# Reshaping a minibinder's interface with a Pvc16 domain

The target was a Pvc16 N-terminal domain-containing protein from Acetobacteraceae. Its binding site combined exposed strands with neighboring loops and short helical stretches, and the binder was a three-helix miniprotein of 65 residues. Every structure and binding effect described here was predicted by computation, not measured.

Target sequence: MPIAAASAALVRHLQDSLEQAGALQDMAVEAMTLSQARTNPGHGIALVLWRIQPEESTGDTSPLRTASRGDPPDGVGLRLRYLLTVRGHDSEAEQEMLGHCMAALERNPVIEQTGAPGEIDAEALVVTLEHIPDETYLQLLEACGDPPPLLLPYMVHSLRLRPGPG

Starting binder: QPDALDVLLDRLRRYYRGRSERQVRAIFDVYVDLFFEENGIDPRRDLTDADVEAIFDYIKRRFPR

This is the structural model for those sequences.
Amino acid sequence: MPIAAASAALVRHLQDSLEQAGALQDMAVEAMTLSQARTNPGHGIALVLWRIQPEESTGDTSPLRTASRGDPPDGVGLRLRYLLTVRGHDSEAEQEMLGHCMAALERNPVIEQTGAPGEIDAEALVVTLEHIPDETYLQLLEACGDPPPLLLPYMVHSLRLRPGPG
Amino acid sequence: QPDALDVLLDRLRRYYRGRSERQVRAIFDVYVDLFFEENGIDPRRDLTDADVEAIFDYIKRRFPR
């Protein structure tokens, strides 16, 4: 469930960040699939998870270990790749809301998990605006429908999948 | 002599005093990795004072106080 929980946390985080900035007008933030974005996107702010990718090269030589100097963390690290889109009544409103979303995530890039109190600190998730090749961007535009929306590609870092029942 | 990344983290703590320790640490962990990836830097190599400055500036451009 950590992946679904990470998506829910990102949705809540963006909505809270927009509310704090006074920028969340009558739009709701919603997670959806590429299929939903293509066939039934609705109006509002959408976060579309389109790729899940393991973190490979940071395990044995990562600078993350320098300050702690401990054992590497258990489990598999993941990068979750999202598309942020806005659909509204006109392009000016869509572009303005995209700008608000960018500013909100730039100002508040750390997603603080709301997990059980008193547990070992949950993994801090970080959202960053990613750079993707133009060819990939064009392919994602086609996947998200006709007419294609403007897309902002975001990555969520530092999610860990742990083995076992817990 | 203190480790270069420890020096960087201490500088980030001072610069981002209005942010929680959890936030500053999370940003440090992620953006140092991204800096190494973007610049093709082997994370095992010794870091110089110039490297610390470059990473600090990289983070400042992307994470506001």

At the start, binder helix 2 lay across target V110, V126 and H157, while helix 1 reached target P63. Each mutant was built on and compared with the best design so far, called the reference. All mutations were in the binder, and target residues are always identified as such.

## The two ends of helix 2

The first mutant combined L5A, E37D and F63Y. L5 had rested on target P63, E37 had formed a salt bridge with target R79, and F63 had touched target P109. It ranked far worse. No reliable binding pose emerged, so the cause could not be located.

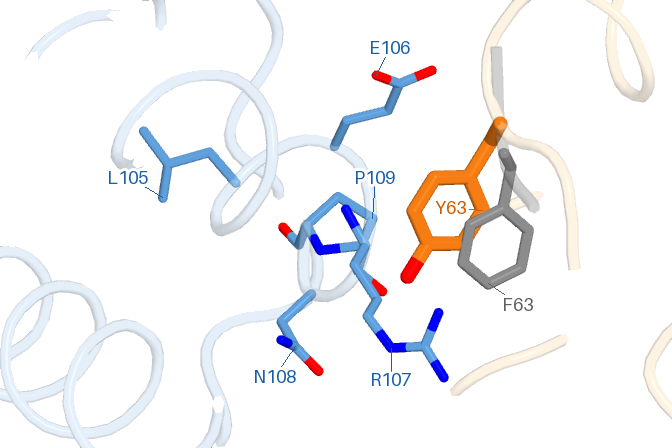
F63Y laid onto the earlier design's pose near target R107 and P109, with the old side chain gray, the new one orange and target residues blue. In every panel, a dashed line is a polar contact in that particular model; the text follows the consensus of the predictions, so the two can differ.

Next came Q1G, D6E and R22I. Q1 had no lasting contact, D6 grazed target A67, and R22 grazed target E112, A122 and A124. This mutant came out ahead in the prediction and became the reference. In a shifted pose, I22 packed against target E112 and L161, F28 reached target P63, and V30 reached target L159. Added nonpolar packing probably helped, though no single mutation could be credited.

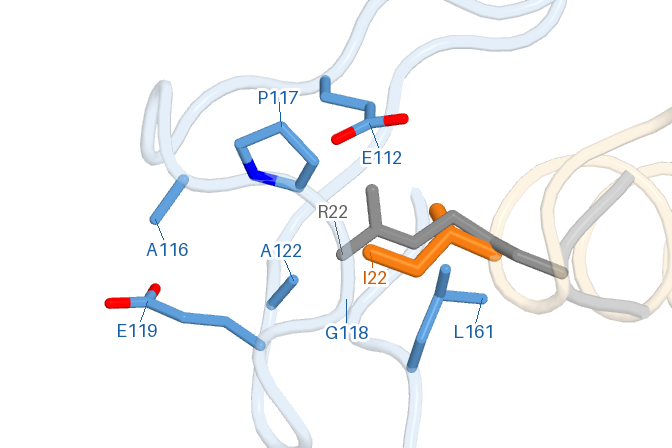
R22I beside target E112, A122 and L161.

L5F, I22V, F28Y and P64N followed. L5 and F28 had shared target P63, I22 had met target E112 and L161, and binder P64 had touched target E106. The result was a predicted loss. The binder shifted: Y28 only brushed target R65, V22 lost target L161, and I27 left target P109. Thinner hydrophobic packing was a plausible cause.

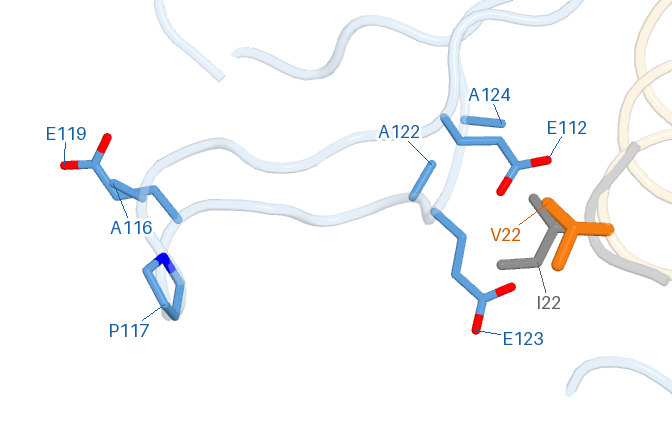
I22V with target E112, E123 and A124.

Another mutant carried L5Y, E6R, I22R and L34M, at positions touching target P63, A67 (lightly), E112 and H157, respectively. It fell far behind in the prediction. R22 hydrogen-bonded to the backbone of target A122, but the pose moved, separating R19, A26 and I27 from target R107, V110 and P109. New contacts apparently could not replace that patch.

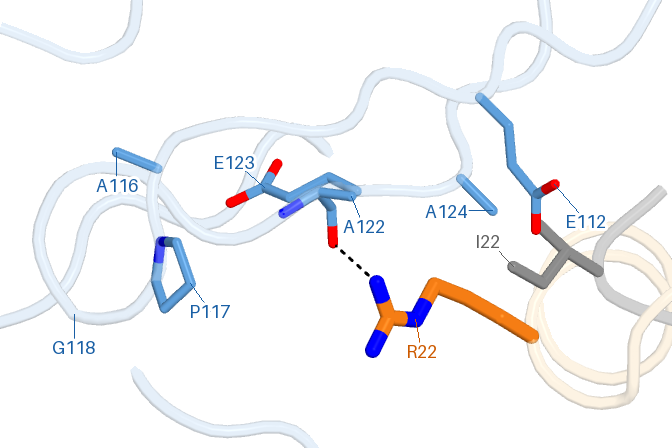
I22R near target E112, A122 and E123.

## Helix 2 and the target's P63 region

L5Y and I22R were then joined by D29I and V32S. L5 and V32 had packed on target P63, I22 on target E112 and L161, and D29 had hydrogen-bonded to target S62. The mutant ranked worse. R22 gained a salt bridge with target E112, while I29 could not make the hydrogen bond. That loss, or the smaller, polar serine against the proline, may have outweighed the new charge pair.

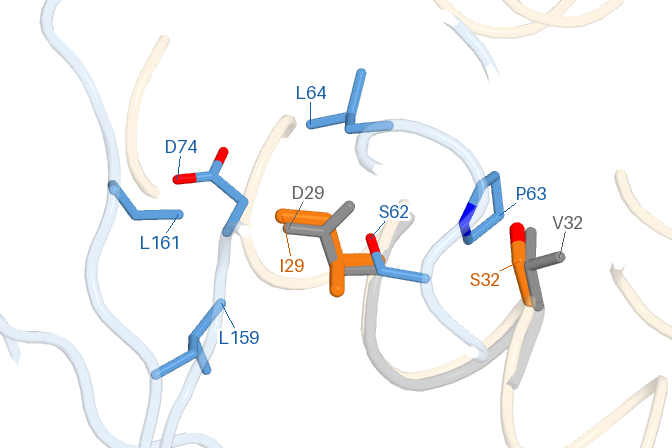
D29I and V32S beside target S62, P63 and L64.

The next set was L9Y, V30M, D33E and P43N. L9 and P43 had only skimmed target L64 and T61, V30 had sat among target V126, H157 and L159, and D33 had paired with target R79. Affinity was expected to drop sharply. M30 traded target L159 for T128, E33 lay near the similarly charged target E55, and I27 lost target P109. Methionine perhaps fitted the strand surface less neatly than compact valine.

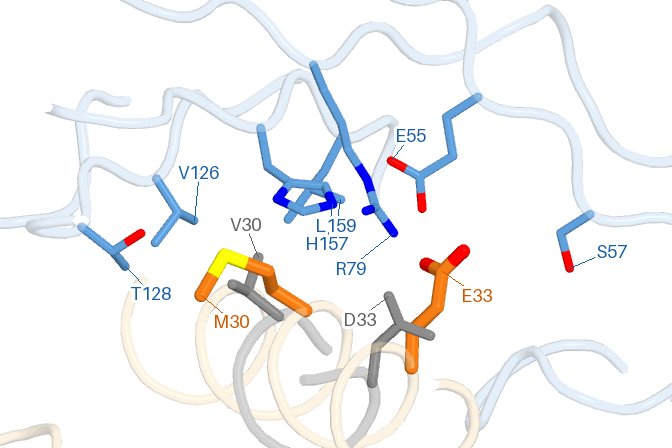
V30M and D33E with target E55, R79, V126 and H157.

With L5F, D29E, V32N and E37P, the affected contacts were L5 and V32 on target P63, D29 on target S62 and L64, and E37 on target R79. The predicted loss was large. E29 added a salt bridge with target R65, but N32 hardly reached the proline and P37 made no stable contact. Proline removed a charge and probably also strained the helix.

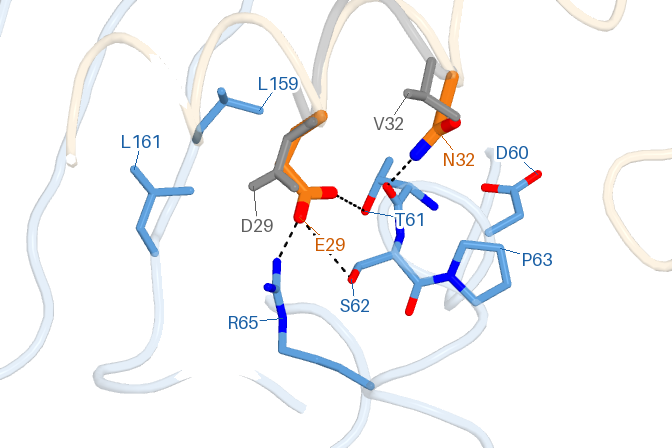
D29E and V32N near target S62, P63 and R65.

L5I, E37I and R62H replaced the leucine on target P63, the glutamate paired with target R79, and an arginine grazing target E106. This mutant ranked much worse. I5 spread onto target L64 and A67, but F28 lost target P63 as the pose shifted. Uncharged I37 could not keep the salt bridge, a likely contributor.

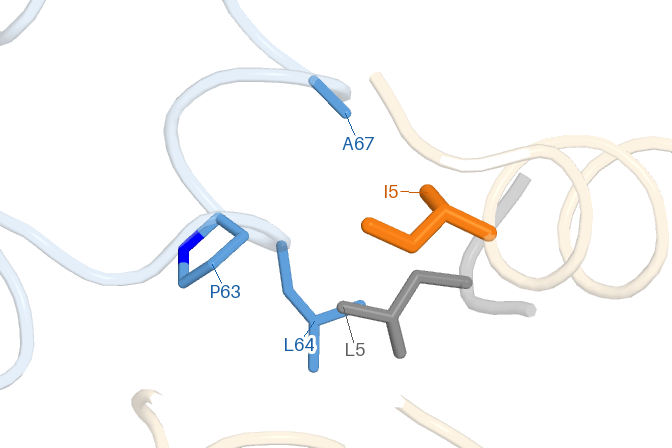
L5I against target P63, L64 and A67.

## The strand surface and its margins

A26V, L34F and E37D altered the residues meeting target V110, H157 and R79, respectively. The design came out well behind in the prediction. V26 touched more of the strands, including target V126, L159 and L161, yet I27 lost target P109 and D37 had no steady partner. Aspartate kept the charge but, being one carbon shorter, seemingly lacked the reach.

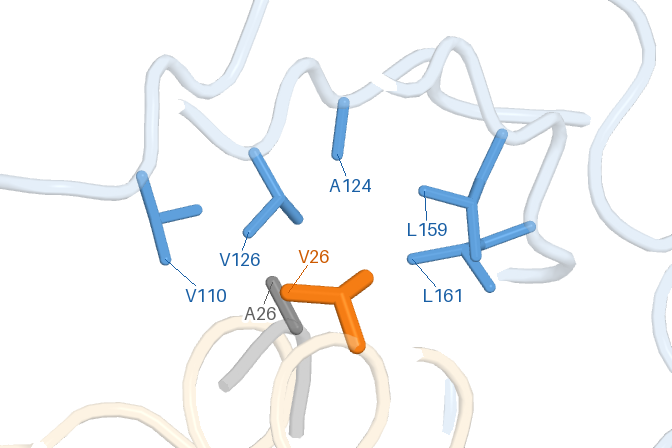
A26V among target V110, V126, L159 and L161.

Then came R25Y, A26G, L34F and P43L. R25 had contacted target L64 and the backbone of target R162, A26 and L34 had met target V110 and H157, and P43 had grazed target T61. A steep loss was predicted. In the altered pose, G26 barely met the strands, F34 lost contact, and V30 left target V126 and H157. Glycine has no methyl group to pack and favors helices less than alanine, which may have loosened this face.

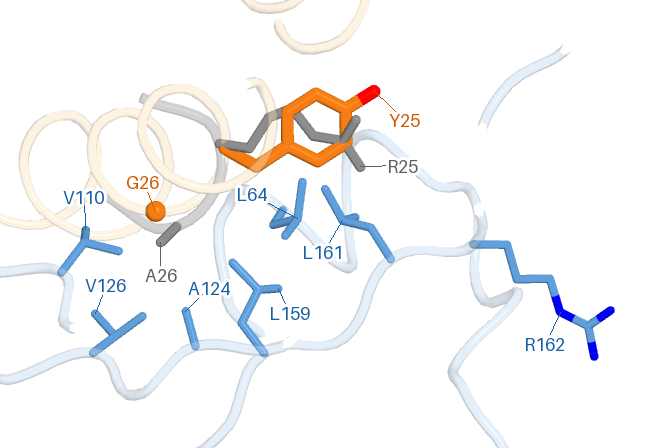
R25Y and A26G near target L64, V110 and R162.

L9D, R19K, S20A and F28M were tested together. L9 and S20 had lightly touched target L64 and E112, R19 had hydrogen-bonded to the backbone of target R107, and F28 had covered target P63 and L64. The mutant ranked worse. K19 lost the hydrogen bond, and M28 kept only target L64. Arginine's longer reach and the flat aromatic ring against proline may both have mattered.

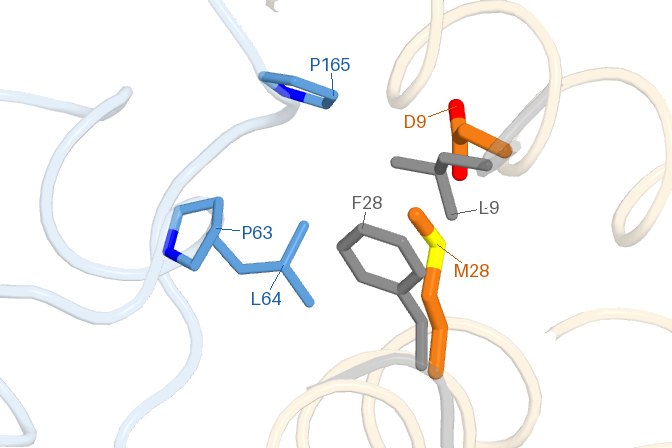
F28M and L9D with target P63 and L64.

In Q23F, R25A and F28D, the original residues had packed on target V110, L64 and the P63–L64 pair, respectively. This combination was expected to reduce affinity greatly. No trustworthy pose was found, although placing a carboxylate against nonpolar side chains was one plausible penalty.

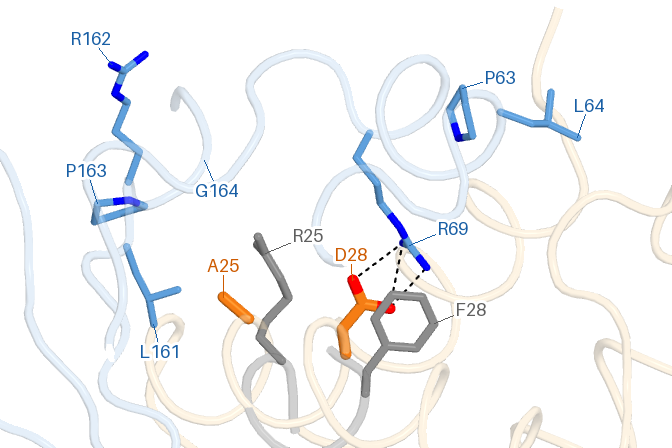
R25A and F28D near target P63, L64 and R162.

E6Q, A26L and D29P changed a faint contact with target A67, the packing on target V110, and the hydrogen bond to target S62. The mutant ranked far worse. The binder moved, L26 met target L159 instead, and F28 lost target P63. Leucine may have been too bulky, and proline in mid-helix probably disturbed the backbone.

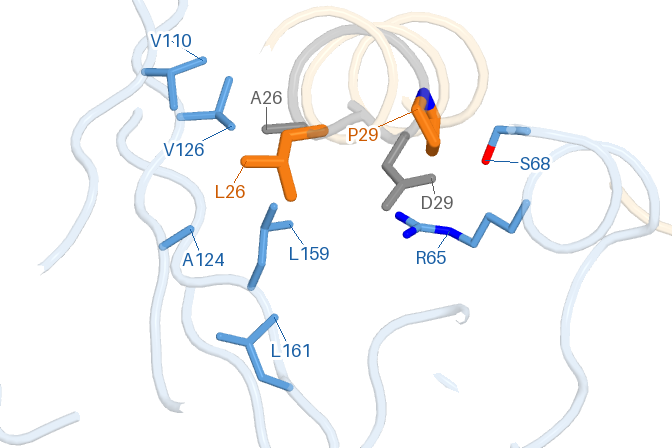
A26L and D29P with target R65, V110 and L159.

## Helix 1 and the charged edge

The following mutant combined L5Y, E21D, D33E and I59V. L5 had packed on target P63 and D33 had paired with target R79, while E21 and I59 had no lasting contacts. It brought a predicted gain and became the reference. Y5 covered target P63, T66 and A67, and both D3 and E6 formed salt bridges with target R69. E33 gave up its salt bridge and packed on target P63, despite lying near target E55. Better anchoring of helix 1 may explain the gain, but L5Y and D33E had each appeared in losing mutants, so context seemed important.

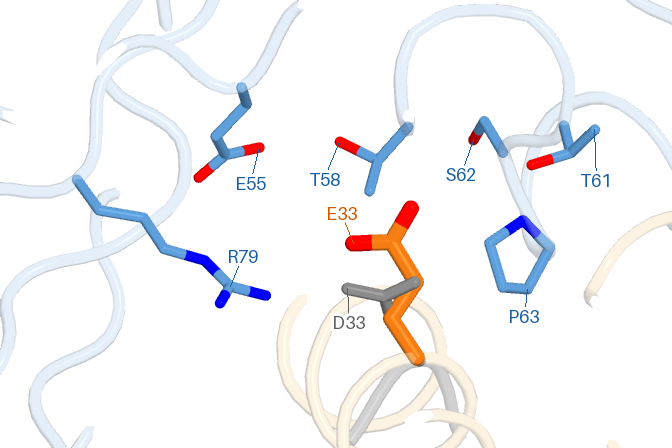
D33E near target E55, P63 and R79.

On that background came L9F, I22V and E37Y. L9 had skimmed target L64 and A67, I22 had packed on target E112, and E37 had paired with target R79. The design landed far behind in the prediction. It had no dependable pose to interpret, but the result matched every earlier mutant that replaced E37.

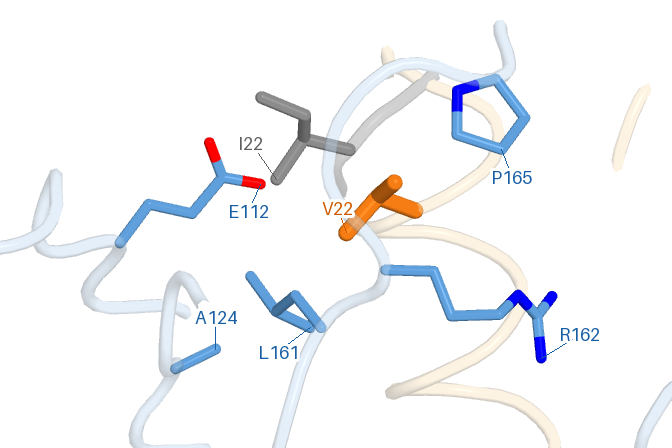
I22V near target E112, A124 and L161.

L9F reappeared with R19M, E33K and R44H. Besides the light contacts of L9, R19 had bonded to the backbone of target R107, E33 had sat by target E55 and P63, and R44 had touched target T61. Predicted affinity fell markedly. K33 formed a salt bridge with target E55 but faced the positive target R79, while the bond from position 19 vanished and the pose shifted. Reversing the charge apparently just exchanged one repulsion for another.

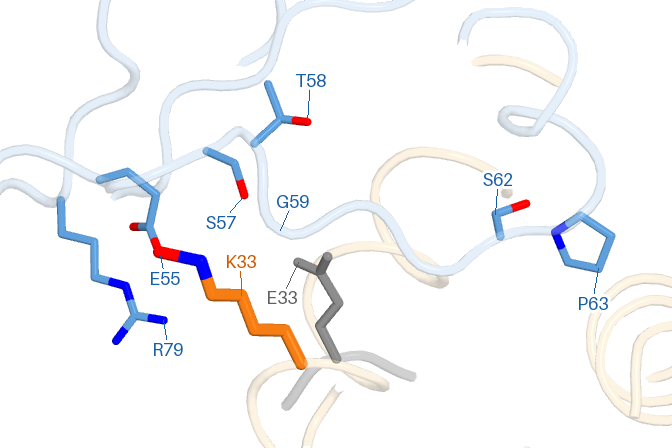
E33K with target E55, P63 and R79.

D29I, R44Y and E53D came next. D29 had hydrogen-bonded to target S62 and the backbone of target L64, R44 had touched target T61, and E53 had no steady contact. The ranking was essentially unchanged, and the reference stayed. In a shifted pose, I29 packed on target R65, S68 and L159, and Y44 on target T58 and S62. New packing may have offset the lost hydrogen bonds.

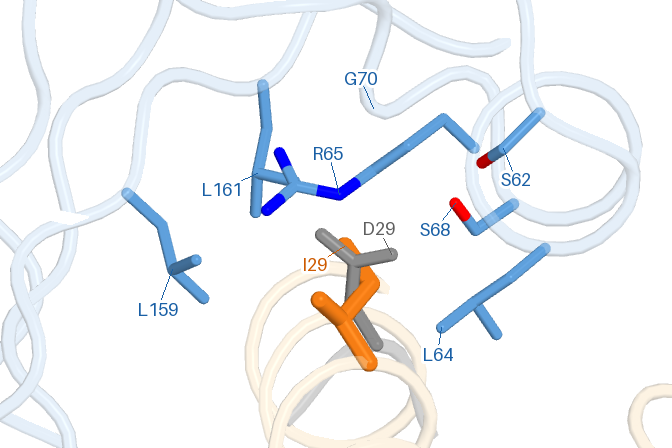
D29I beside target R65, S68 and L159.

Another combination was L9V, S20F, R25M and D29E. L9 had grazed target L64 and A67, S20 had hydrogen-bonded to target E112, R25 had packed on target L64, and D29 had bonded to target S62 and L64. A large predicted loss resulted. Without a credible pose, the reason remained unclear.

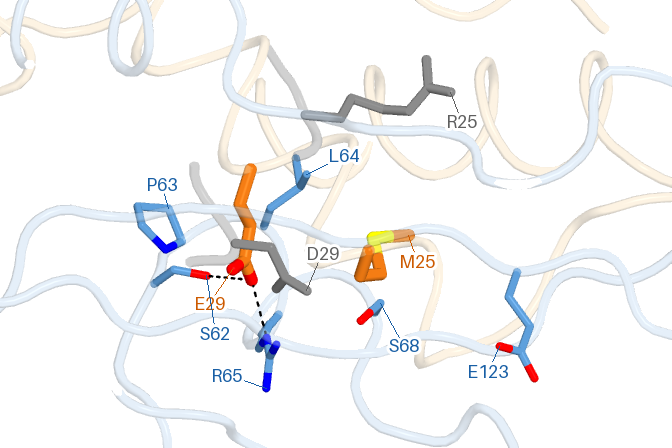
D29E and R25M near target S62, L64 and R65.

## The interface as a whole

The best design carried Q1G, D6E and R22I together with L5Y, E21D, D33E and I59V. It ranked far better than the start, with a confidently predicted interface.

Final binder: GPDAYEVLLDRLRRYYRGRSDIQVRAIFDVYVELFFEENGIDPRRDLTDADVEAIFDYVKRRFPR

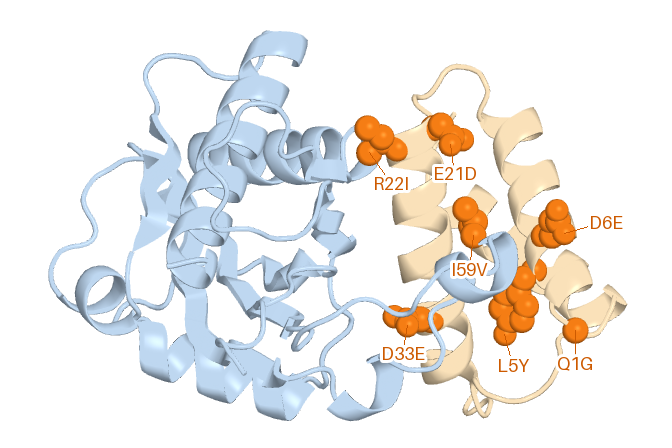
The final complex, with the target pale blue, the binder pale orange and side chains that differ from the start shown as orange spheres.

Because mutations always came in groups, individual preferences remained inferences. The predictions favored a close-fitting hydrophobic face on helix 2: small A26 on target V110, I27 on target P109 and V110, V30 and L34 on the strands, and isoleucine at 22. Around target P63 and A67, they favored aromatic Y5 and F28, supported by V32.

At the edges, they favored a full-length glutamate at 37 for target R79, acidic residues at 3 and 6 for target R69, and arginine at 19 for the backbone of target R107. Aspartate at 29 supplied hydrogen bonds, although isoleucine was tolerated in one combination.

The predictions argued against replacing E37 or F28, resizing A26, putting proline into helix 2, and gaining peripheral contacts at the expense of those with target P109 and V110.